The target was the cyclic di-GMP phosphodiesterase response regulator RpfG from Desulfovibrionaceae.

Target sequence: MAIGALAQREDNRVQSEVLRSLHLFAESLGNAIDAKDHCTCLHSEEVAIIAQAIGIQLELSSMETRLLHIAGHLHDIGKIGIPDSILKKDSALTDEEYQEIKLHPQLGAEIVTPVMGAVGNGEIVKVILHHHERFDGKGYPDGISGFDIPLGARIIAVADSLSAMLQNRPYRDAMEYGDAVEEIIRCAGTQFDPVIVAAFVEIKDGVHDLIQSIRGVGVAV

Starting minibinder: MSEEEREELKEDLEEAIEEFKENVEERLEKVGPGAPKNLKIKLLFEAFADFLENALEIVDKYNLDAKDAKEVLDAGVEAFIEILEKLLR

Backbone model:
Amino acid sequence: MAIGALAQREDNRVQSEVLRSLHLFAESLGNAIDAKDHCTCLHSEEVAIIAQAIGIQLELSSMETRLLHIAGHLHDIGKIGIPDSILKKDSALTDEEYQEIKLHPQLGAEIVTPVMGAVGNGEIVKVILHHHERFDGKGYPDGISGFDIPLGARIIAVADSLSAMLQNRPYRDAMEYGDAVEEIIRCAGTQFDPVIVAAFVEIKDGVHDLIQSIRGVGVAV
Amino acid sequence: MSEEEREELKEDLEEAIEEFKENVEERLEKVGPGAPKNLKIKLLFEAFADFLENALEIVDKYNLDAKDAKEVLDAGVEAFIEILEKLLR
Repeated sequence: MAIGALAQREDNRVQSEVLRSLHLFAESLGNAIDAKDHCTCLHSEEVAIIAQAIGIQLELSSMETRLLHIAGHLHDIGKIGIPDSILKKDSALTDEEYQEIKLHPQLGAEIVTPVMGAVGNGEIVKVILHHHERFDGKGYPDGISGFDIPLGARIIAVADSLSAMLQNRPYRDAMEYGDAVEEIIRCAGTQFDPVIVAAFVEIKDGVHDLIQSIRGVGVAV
Repeated sequence: MSEEEREELKEDLEEAIEEFKENVEERLEKVGPGAPKNLKIKLLFEAFADFLENALEIVDKYNLDAKDAKEVLDAGVEAFIEILEKLLR
């Protein structure tokens, strides 16, 4: 009831400031988690900003884009519950280790529910829970498909994949931006919602500029 | 708001933050130092949800405008982040 009660107040000025404070909160959490996981530096911020840009292109409301942005910052918080020996492993994961990593959407949803559960009818929690569902139903944790997947989760799936493809990994150099865009297009209708992919493609040059701006500033210590 | 009311607001906020910290300590003590990090962080979020209820009472008690309400919430967020950083080490 806590944050939901504040968000339900009749005074739109107080509601707006609560949401701004939640945004700062989520940003700070995402930065702290990314700093702990060297392989995902700035990843949560990139996902939040990319998802927001796509949401704006899809004409989501100011409220909807803010909730989506917050969810982007928090989408990977459940990785706190994954052993470092698995999360930071240099070699191929076993099937059992991979099943452990697949728990992070559920763990993340559980972690944020006490604060975020009533905000926007639980949209942030739903996005975190389902951000690894696939449009074709072959994702996790529930294997839901198509429009049964929350819209914010369908948007985050594209943003998350784009950010990840553009990062260097121990096993793989970052993809070139054009190649990452082509991969997203190839996956329209399977991994990704084709409508979300189309919206991303319309703004891909602006998204490229946003990513470069984030990375060009660097991580403030 | 009068100078007296602002001093009372500051005292109420300090008390709410102290209660938040005590609530975290109590929850963490119940699960012990060996508990998984995700459980510890979930308990931190639960304690922060209780702080947000106290923050609501403060906003109502002093009829705070949006700027002052944000300052109340930000103080709690700062305390939350300090605790989080310790738990993530």

All structures and binding effects described here, however plausible, were computed rather than measured.

## Variant 1: A49I/D60K

The predicted consequence of A49I/D60K was much weaker binding than in the starting design, which remained the baseline. On binder helix 2, A49 had rested against target P114, and D60 had formed a salt bridge with target R9. The variant could not be placed reliably. Isoleucine may have crowded the proline, and lysine may have repelled the arginine.

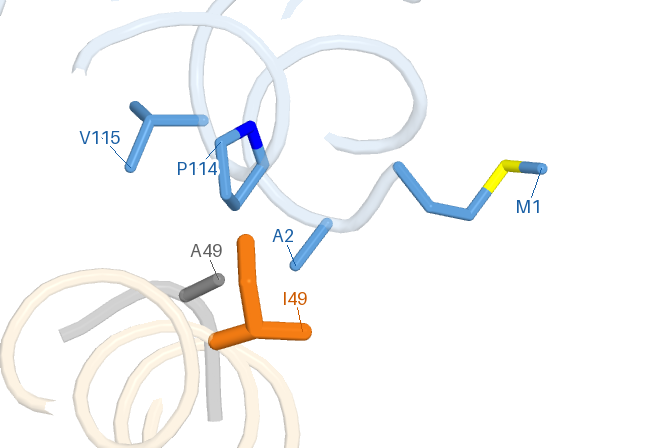
A49I near target A2, P114 and V115, with the old side chain gray, the new one orange and target residues blue. The close-ups each come from a single predicted structure, whose polar contacts are dashed; a bond that most other predictions lack is treated as absent in the text.

## Variant 2: A49V/F80I

Once A49V/F80I was introduced, the modelled interaction weakened, and the baseline stood. Binder A49 had touched target P114, while F80 on helix 3 had lain against target F25 and L29. No dependable arrangement emerged for the variant. A branched side chain might fit poorly beside the proline, or isoleucine might cover the hydrophobic patch less well than a ring.

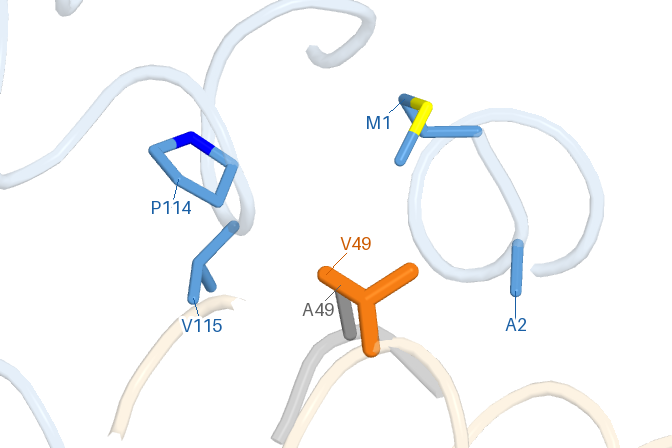
A49V with target M1, A2, P114 and V115.

## Variant 3: A49T/L52Y

In the A49T/L52Y variant, predicted recognition of the target was far poorer, and neither edit was kept. Binder A49 had met target P114, and binder L52 had met target I3; where their replacements sat was uncertain. Another loss with a larger residue at 49 suggested limited room there, although the bulky tyrosine could also have been responsible.

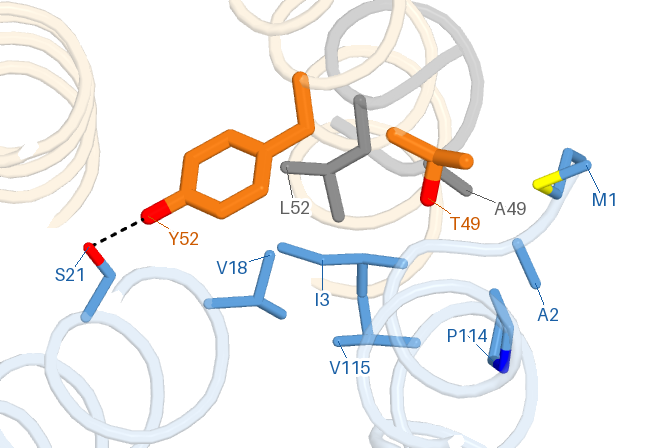
L52Y and A49T with target I3, V18, P114 and V115.

## Variant 4: E53Q/K70R

Applied to the baseline, E53Q/K70R favored binding in the prediction, and both edits were carried forward. Binder position 53 lost its charge but stayed against target A2. On helix 3, K70 had simply leaned on target E17, whereas R70 formed a salt bridge with it and also reached target R20. Pairing the broad guanidinium group with the acid may have outweighed the nearby positive charge, though neither edit was tested alone.

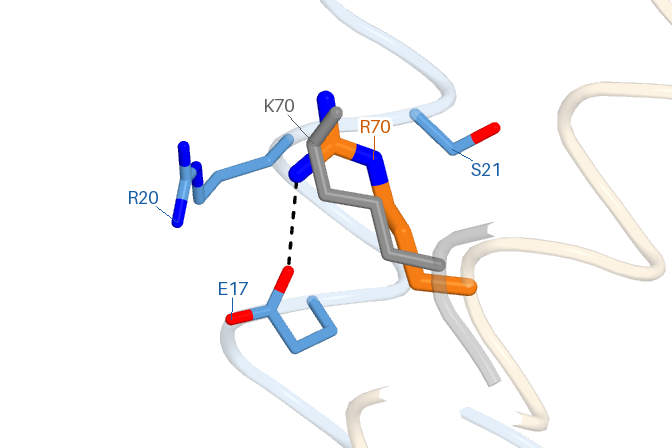
K70R beside target E17, R20 and S21.

## Variant 5: L73V/D74K

The L73V/D74K edits compromised predicted affinity and were dropped. On binder helix 3, the shorter V73 still touched target S21 but no longer reached target V18. Binder D74 had hydrogen-bonded to that serine, while K74 found no lasting partner. Either the lost hydrophobic reach or the lost hydrogen bond could account for the decline.

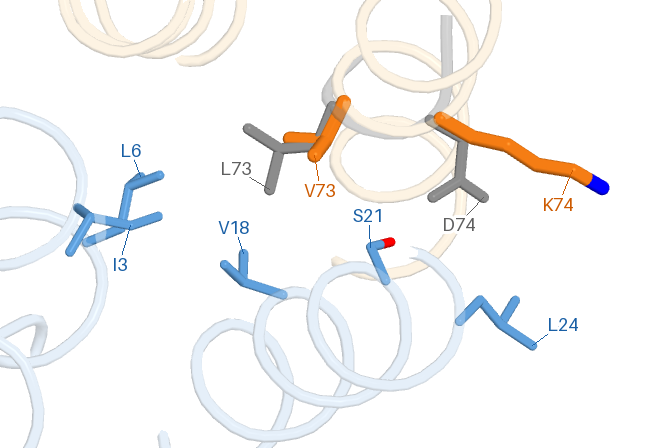
L73V and D74K with target V18, S21 and L24.

## Variant 6: K42N/L73Y

With K42N/L73Y, the modelled complex seemed more loosely bound, so the baseline was unchanged. Binder K42, on helix 2, had only grazed target E110 and I111, while binder L73 had nestled against target V18 and S21. The variant's position was too uncertain to assign contacts. Tyrosine may have been too large for the leucine's space, but a cost from asparagine could not be excluded.

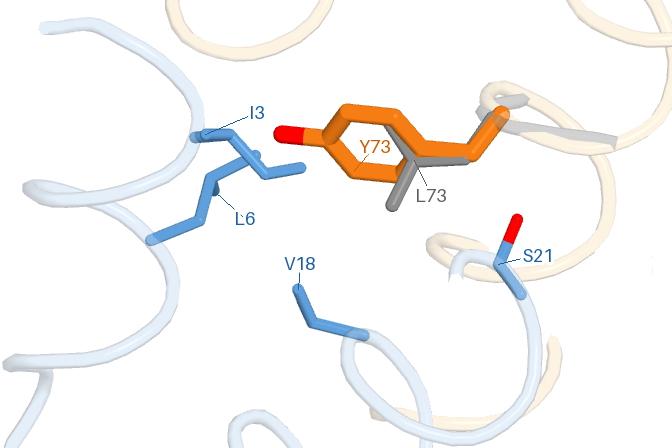
L73Y, laid onto the earlier design's pose, with target I3, L6, V18 and S21.

## Variant 7: E46F/F80Y

The computed consequence of E46F/F80Y was greatly weakened binding, and the pair was discarded. E46 on binder helix 2 had contacted target P114, and binder F80 had covered target F25 and L29. Without a trustworthy model of the complex, the cause stayed open. Tyrosine may have buried an unpaired hydroxyl among hydrophobic groups, or the new ring at 46 may have crowded the proline.

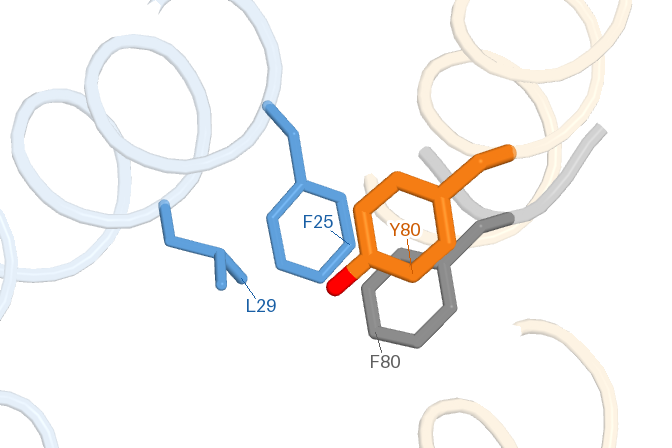
F80Y beside target F25 and L29.

## Variant 8: A66V/V77L

Once A66V/V77L was introduced on helix 3, the predicted interaction weakened, and the baseline was retained. Binder V66 touched target R13, V14 and E17, just as alanine had. Binder L77 kept the contact with target F25 and added target S21, but binder F48 lost its hold on that same phenylalanine. Larger side chains may thus have redistributed the packing without improving it.

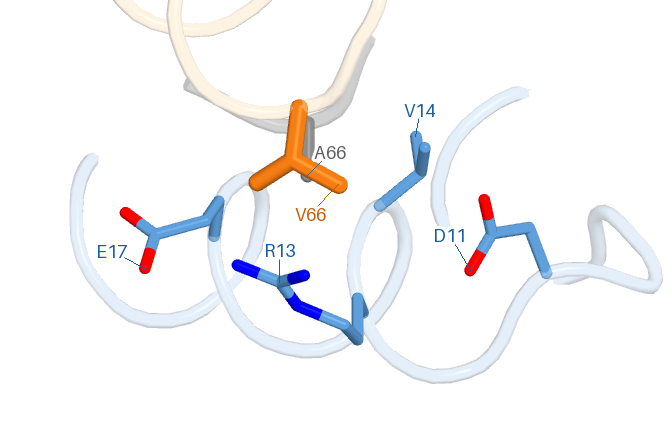
A66V among target R13, V14 and E17.

## Variant 9: K37M/F45T

In the K37M/F45T variant, predicted recognition of the target was far better, and it became the baseline. Both edits lay on helix 2. Binder K37 had sat near the like-charged target K36, whereas M37 settled against target I80. Binder F45 had spanned target F25, L29, I77, I111, V112, P114 and V115. Of those, T45 retained F25, I111 and P114, and it added a hydrogen bond to the I111 backbone.

Contacts along helix 3 shifted too. Binder V77 traded target F25 for L24, binder L84 and L88 gained target S28 and A32 respectively, and binder A66 left target E17. Relieved repulsion, the new hydrogen bond and a different seating of the helices could all have contributed, so neither edit could take sole credit.

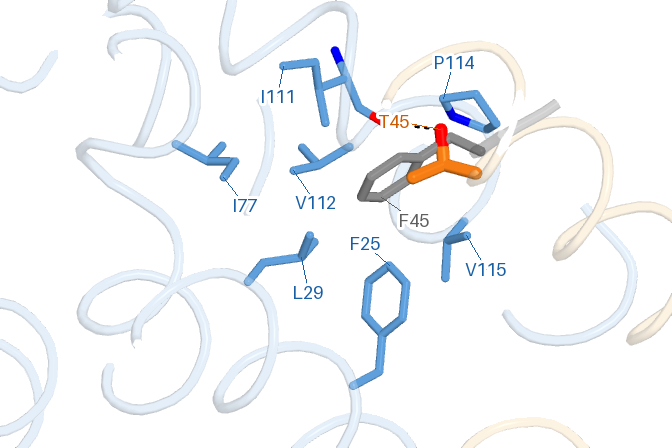
F45T with target F25, L29, I111 and P114.

## Variant 10: L56K/R70K

Applied to the new baseline, L56K/R70K strongly disfavored modelled binding and was not kept. L56 on binder helix 2 had packed against target A2 and L6, but lysine made no stable contact. Binder K70 still touched target E17, without arginine's salt bridge to it, its contact with target R20 or its hydrogen bond to target S21. Binder D60 also lost its bridge to target R9, and binder L88 left target I80, suggesting a disturbance well beyond the edited sites.

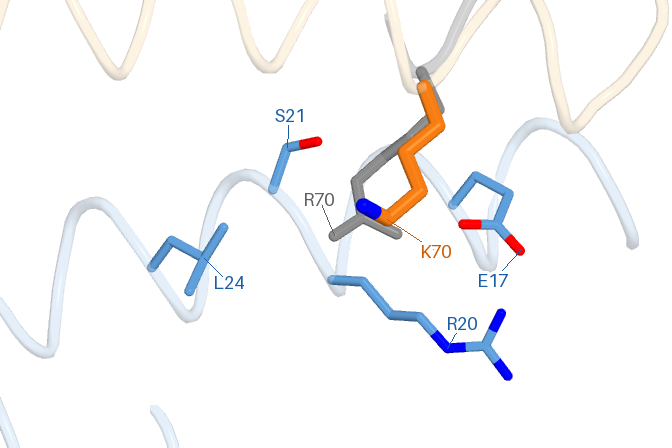
R70K with target E17, R20, S21 and L24.

## Variant 11: N38E/K42R

The N38E/K42R edits on helix 2 severely compromised predicted affinity, and the baseline stood. Binder position 38 stayed against target G81. Binder R42 kept lysine's contacts with target E110 and I111 and added a salt bridge to the glutamate. These contacts did not explain the loss, although bringing a charge against the glycine might have carried a desolvation cost.

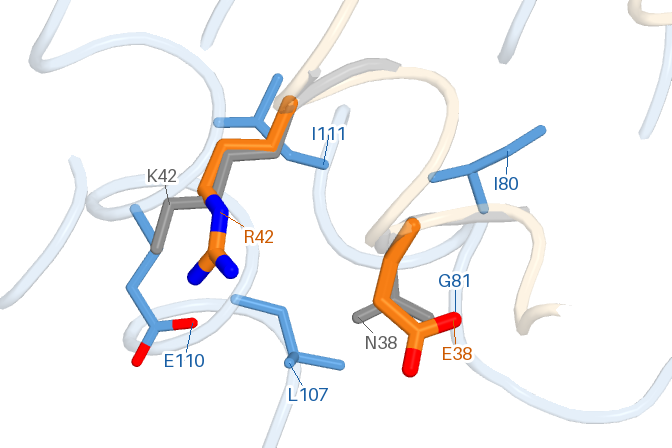
K42R and N38E with target I80, G81, E110 and I111.

## Variant 12: A49L/L56I

With A49L/L56I, the computed complex seemed far more loosely bound, and both edits were set aside. Binder A49 had adjoined target P114, and binder L56 had met target A2 and L6. The variant gave no reliable binding geometry. Leucine lacks the beta branch of the earlier replacements at 49, so size seemed the likelier shared problem, though the edit at 56 could have contributed.

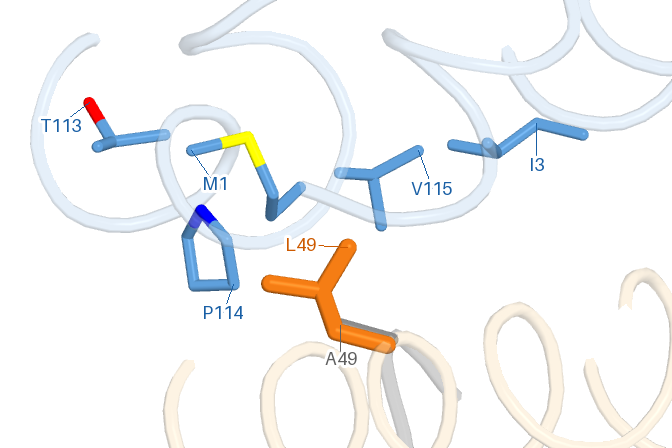
A49L, laid onto the earlier design's pose, with target I3, P114 and V115.

## Variant 13: E46K/D74E

The expected consequence of E46K/D74E was weakened binding, leaving the baseline in place. Binder position 46 stayed on target P114 despite its reversed charge. Binder E74 exchanged aspartate's hydrogen bond to target S21 for a salt bridge with target R20. Binder L73 moved from target S21 to E17, and binder A49 gained target V115. These exchanges offered no clear reason for the decline.

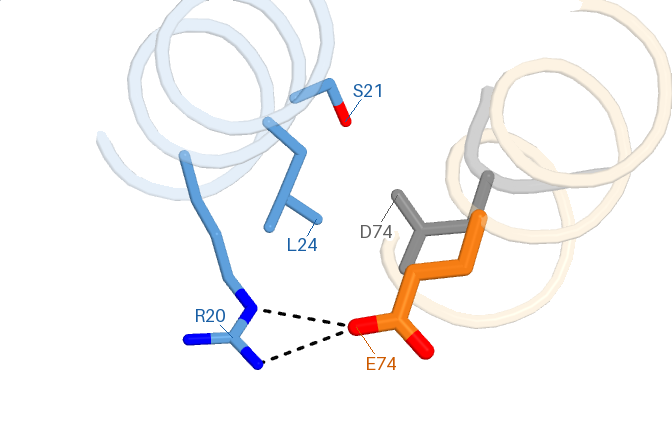
D74E beside target R20, S21 and L24.

## Variant 14: V59I/V77L

Once V59I/V77L was introduced, the predicted interaction strengthened, and this variant became the baseline. On binder helix 2, V59 had lacked a consistent contact, while I59 just brushed target V14. Binder V77 had touched target S21 and L24; leucine instead lay across target L24 and F25. Binder A49 gained target V115, binder L73 gained target E17, and binder D74 swapped its hydrogen bond with target S21 for a salt bridge with target R20.

Leucine's longer reach plausibly improved hydrophobic packing. However, V77L had also been part of the predicted loss in variant 8, so any benefit seemed to depend on its companion edit or on the intervening K37M/F45T.

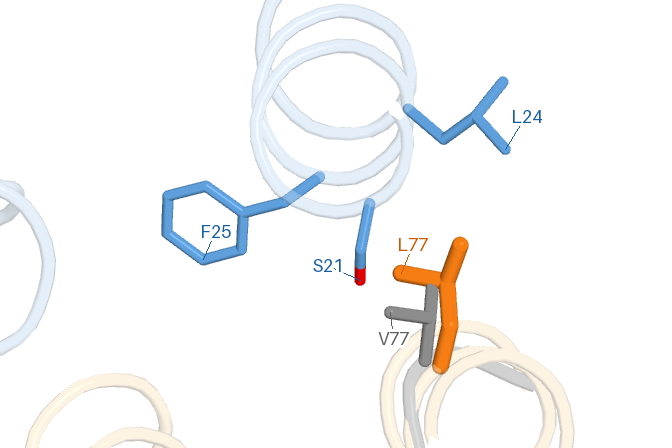
V77L with target S21, L24 and F25.

## Variant 15: A66E/R70K

In the A66E/R70K variant, modelled recognition of the target was essentially intact, and the baseline was kept. Binder E66 rested on target R13 as alanine had. Binder K70 remained against target E17 and R20 but lost the salt bridge, while binder I59 made fuller contact with target V14. Either that bridge mattered little here or the other changes compensated.

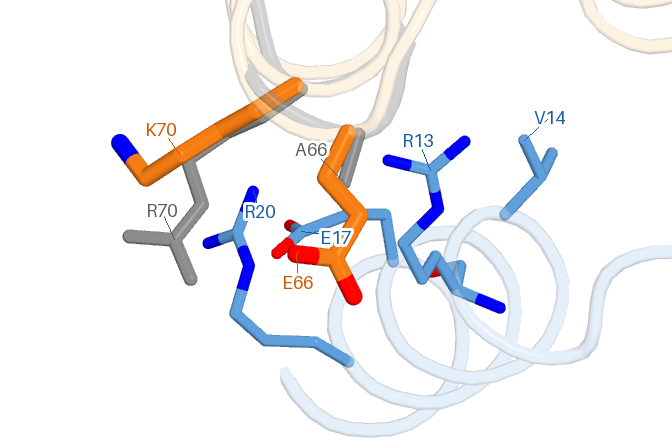
R70K and A66E with target R13, V14, E17 and R20.

## Variant 16: Q53D/R70E

Applied to the baseline, Q53D/R70E was predicted to be roughly binding-neutral and was not adopted. Binder Q53 had skimmed target M1 and A2, whereas D53 hydrogen-bonded to their backbone. Binder E70 gave up the salt bridge with target E17 and formed one with target R20. Binder A66 shifted from target R13 to E17, and binder I41 left target I80. With an acid and a base side by side, the target could apparently accommodate either charge at binder position 70.

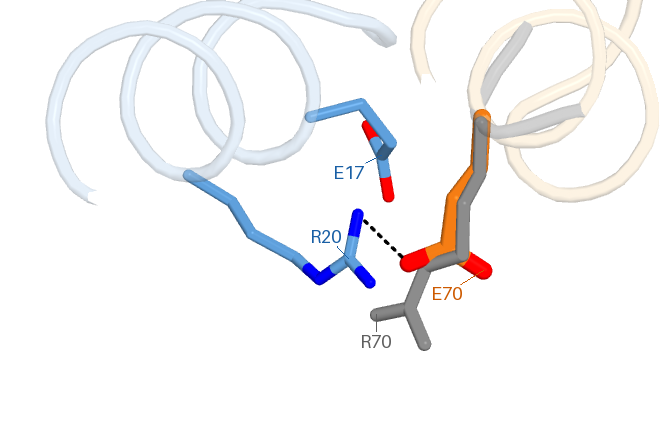
R70E beside target E17 and R20.

## Variant 17: T45S/L56K

The T45S/L56K edits compromised computed affinity and were dropped. Binder S45 preserved the hydrogen bond to the target I111 backbone and touched target P114, but lost threonine's packing against target F25 and I111. Binder L56 had met target I3 and L6, and lysine again found no steady partner. Both edits removed nonpolar contact, so either could have caused the decline.

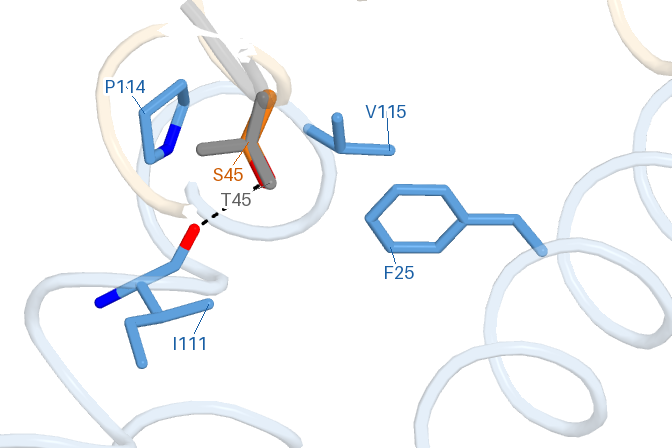
T45S with target F25, I111, P114 and V115.

## Variant 18: M37I/L52I

With M37I/L52I, the predicted complex seemed more loosely bound, and the baseline stood. Binder position 37 still contacted target I80, and binder position 52 still contacted target I3. The unchanged partners left the result unexplained, although beta-branched isoleucine may have fitted these helical sites less comfortably.

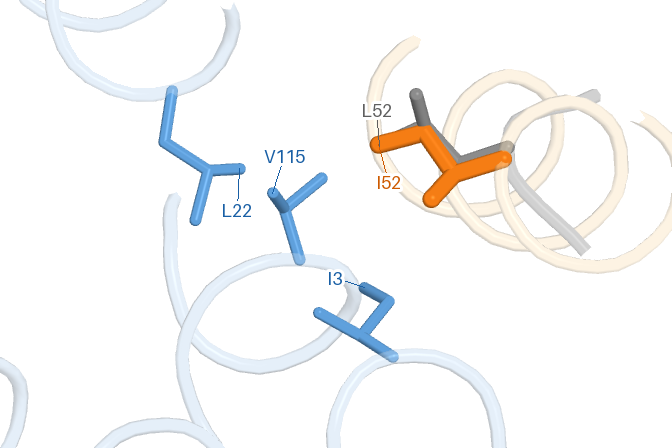
L52I with target I3, L22 and V115.

## The resulting design

The best design by prediction was variant 14, which carried K37M/F45T/E53Q/V59I/K70R/V77L. Its interface was modelled with confidence, and it was expected to bind far better than the starting design.

Final sequence: MSEEEREELKEDLEEAIEEFKENVEERLEKVGPGAPMNLKIKLLTEAFADFLQNALEIIDKYNLDAKDAREVLDAGLEAFIEILEKLLR

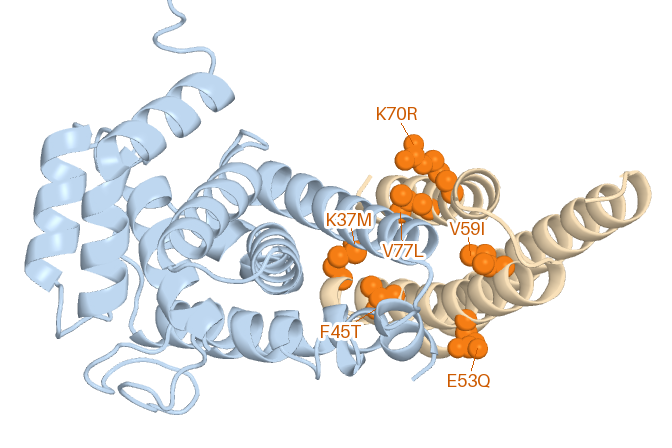
The whole final complex, with the target pale blue, the binder pale orange and side chains that differ from the start as orange spheres.

## What the target wanted

The predictions favored a largely hydrophobic face spread over binder helices 2 and 3, though paired edits made each positional preference an inference. On helix 2, the largest gain combined methionine at 37, against target I80, with threonine at 45, which offered both packing and a hydrogen bond to the target I111 backbone. Alanine suited position 49 beside target P114, and leucines suited 52 and 56 along target I3 and L6.

On helix 3, the predictions favored leucine at 73 against target V18, phenylalanine at 80 against target F25 and L29, and, in the final setting, leucine at 77 across target L24 and F25. Binder D60, R70 and D74 paired with target R9, E17 and R20 respectively, and position 70 tolerated lysine or glutamate in some combinations.

The predictions argued against enlarging binder A49, putting lysine at 56, or replacing binder L73 or F80 with either a smaller branched residue or tyrosine. They also gave no assurance that an added salt bridge would help, and appeared to favor side chains of well-matched size on the hydrophobic face over extra charge pairs.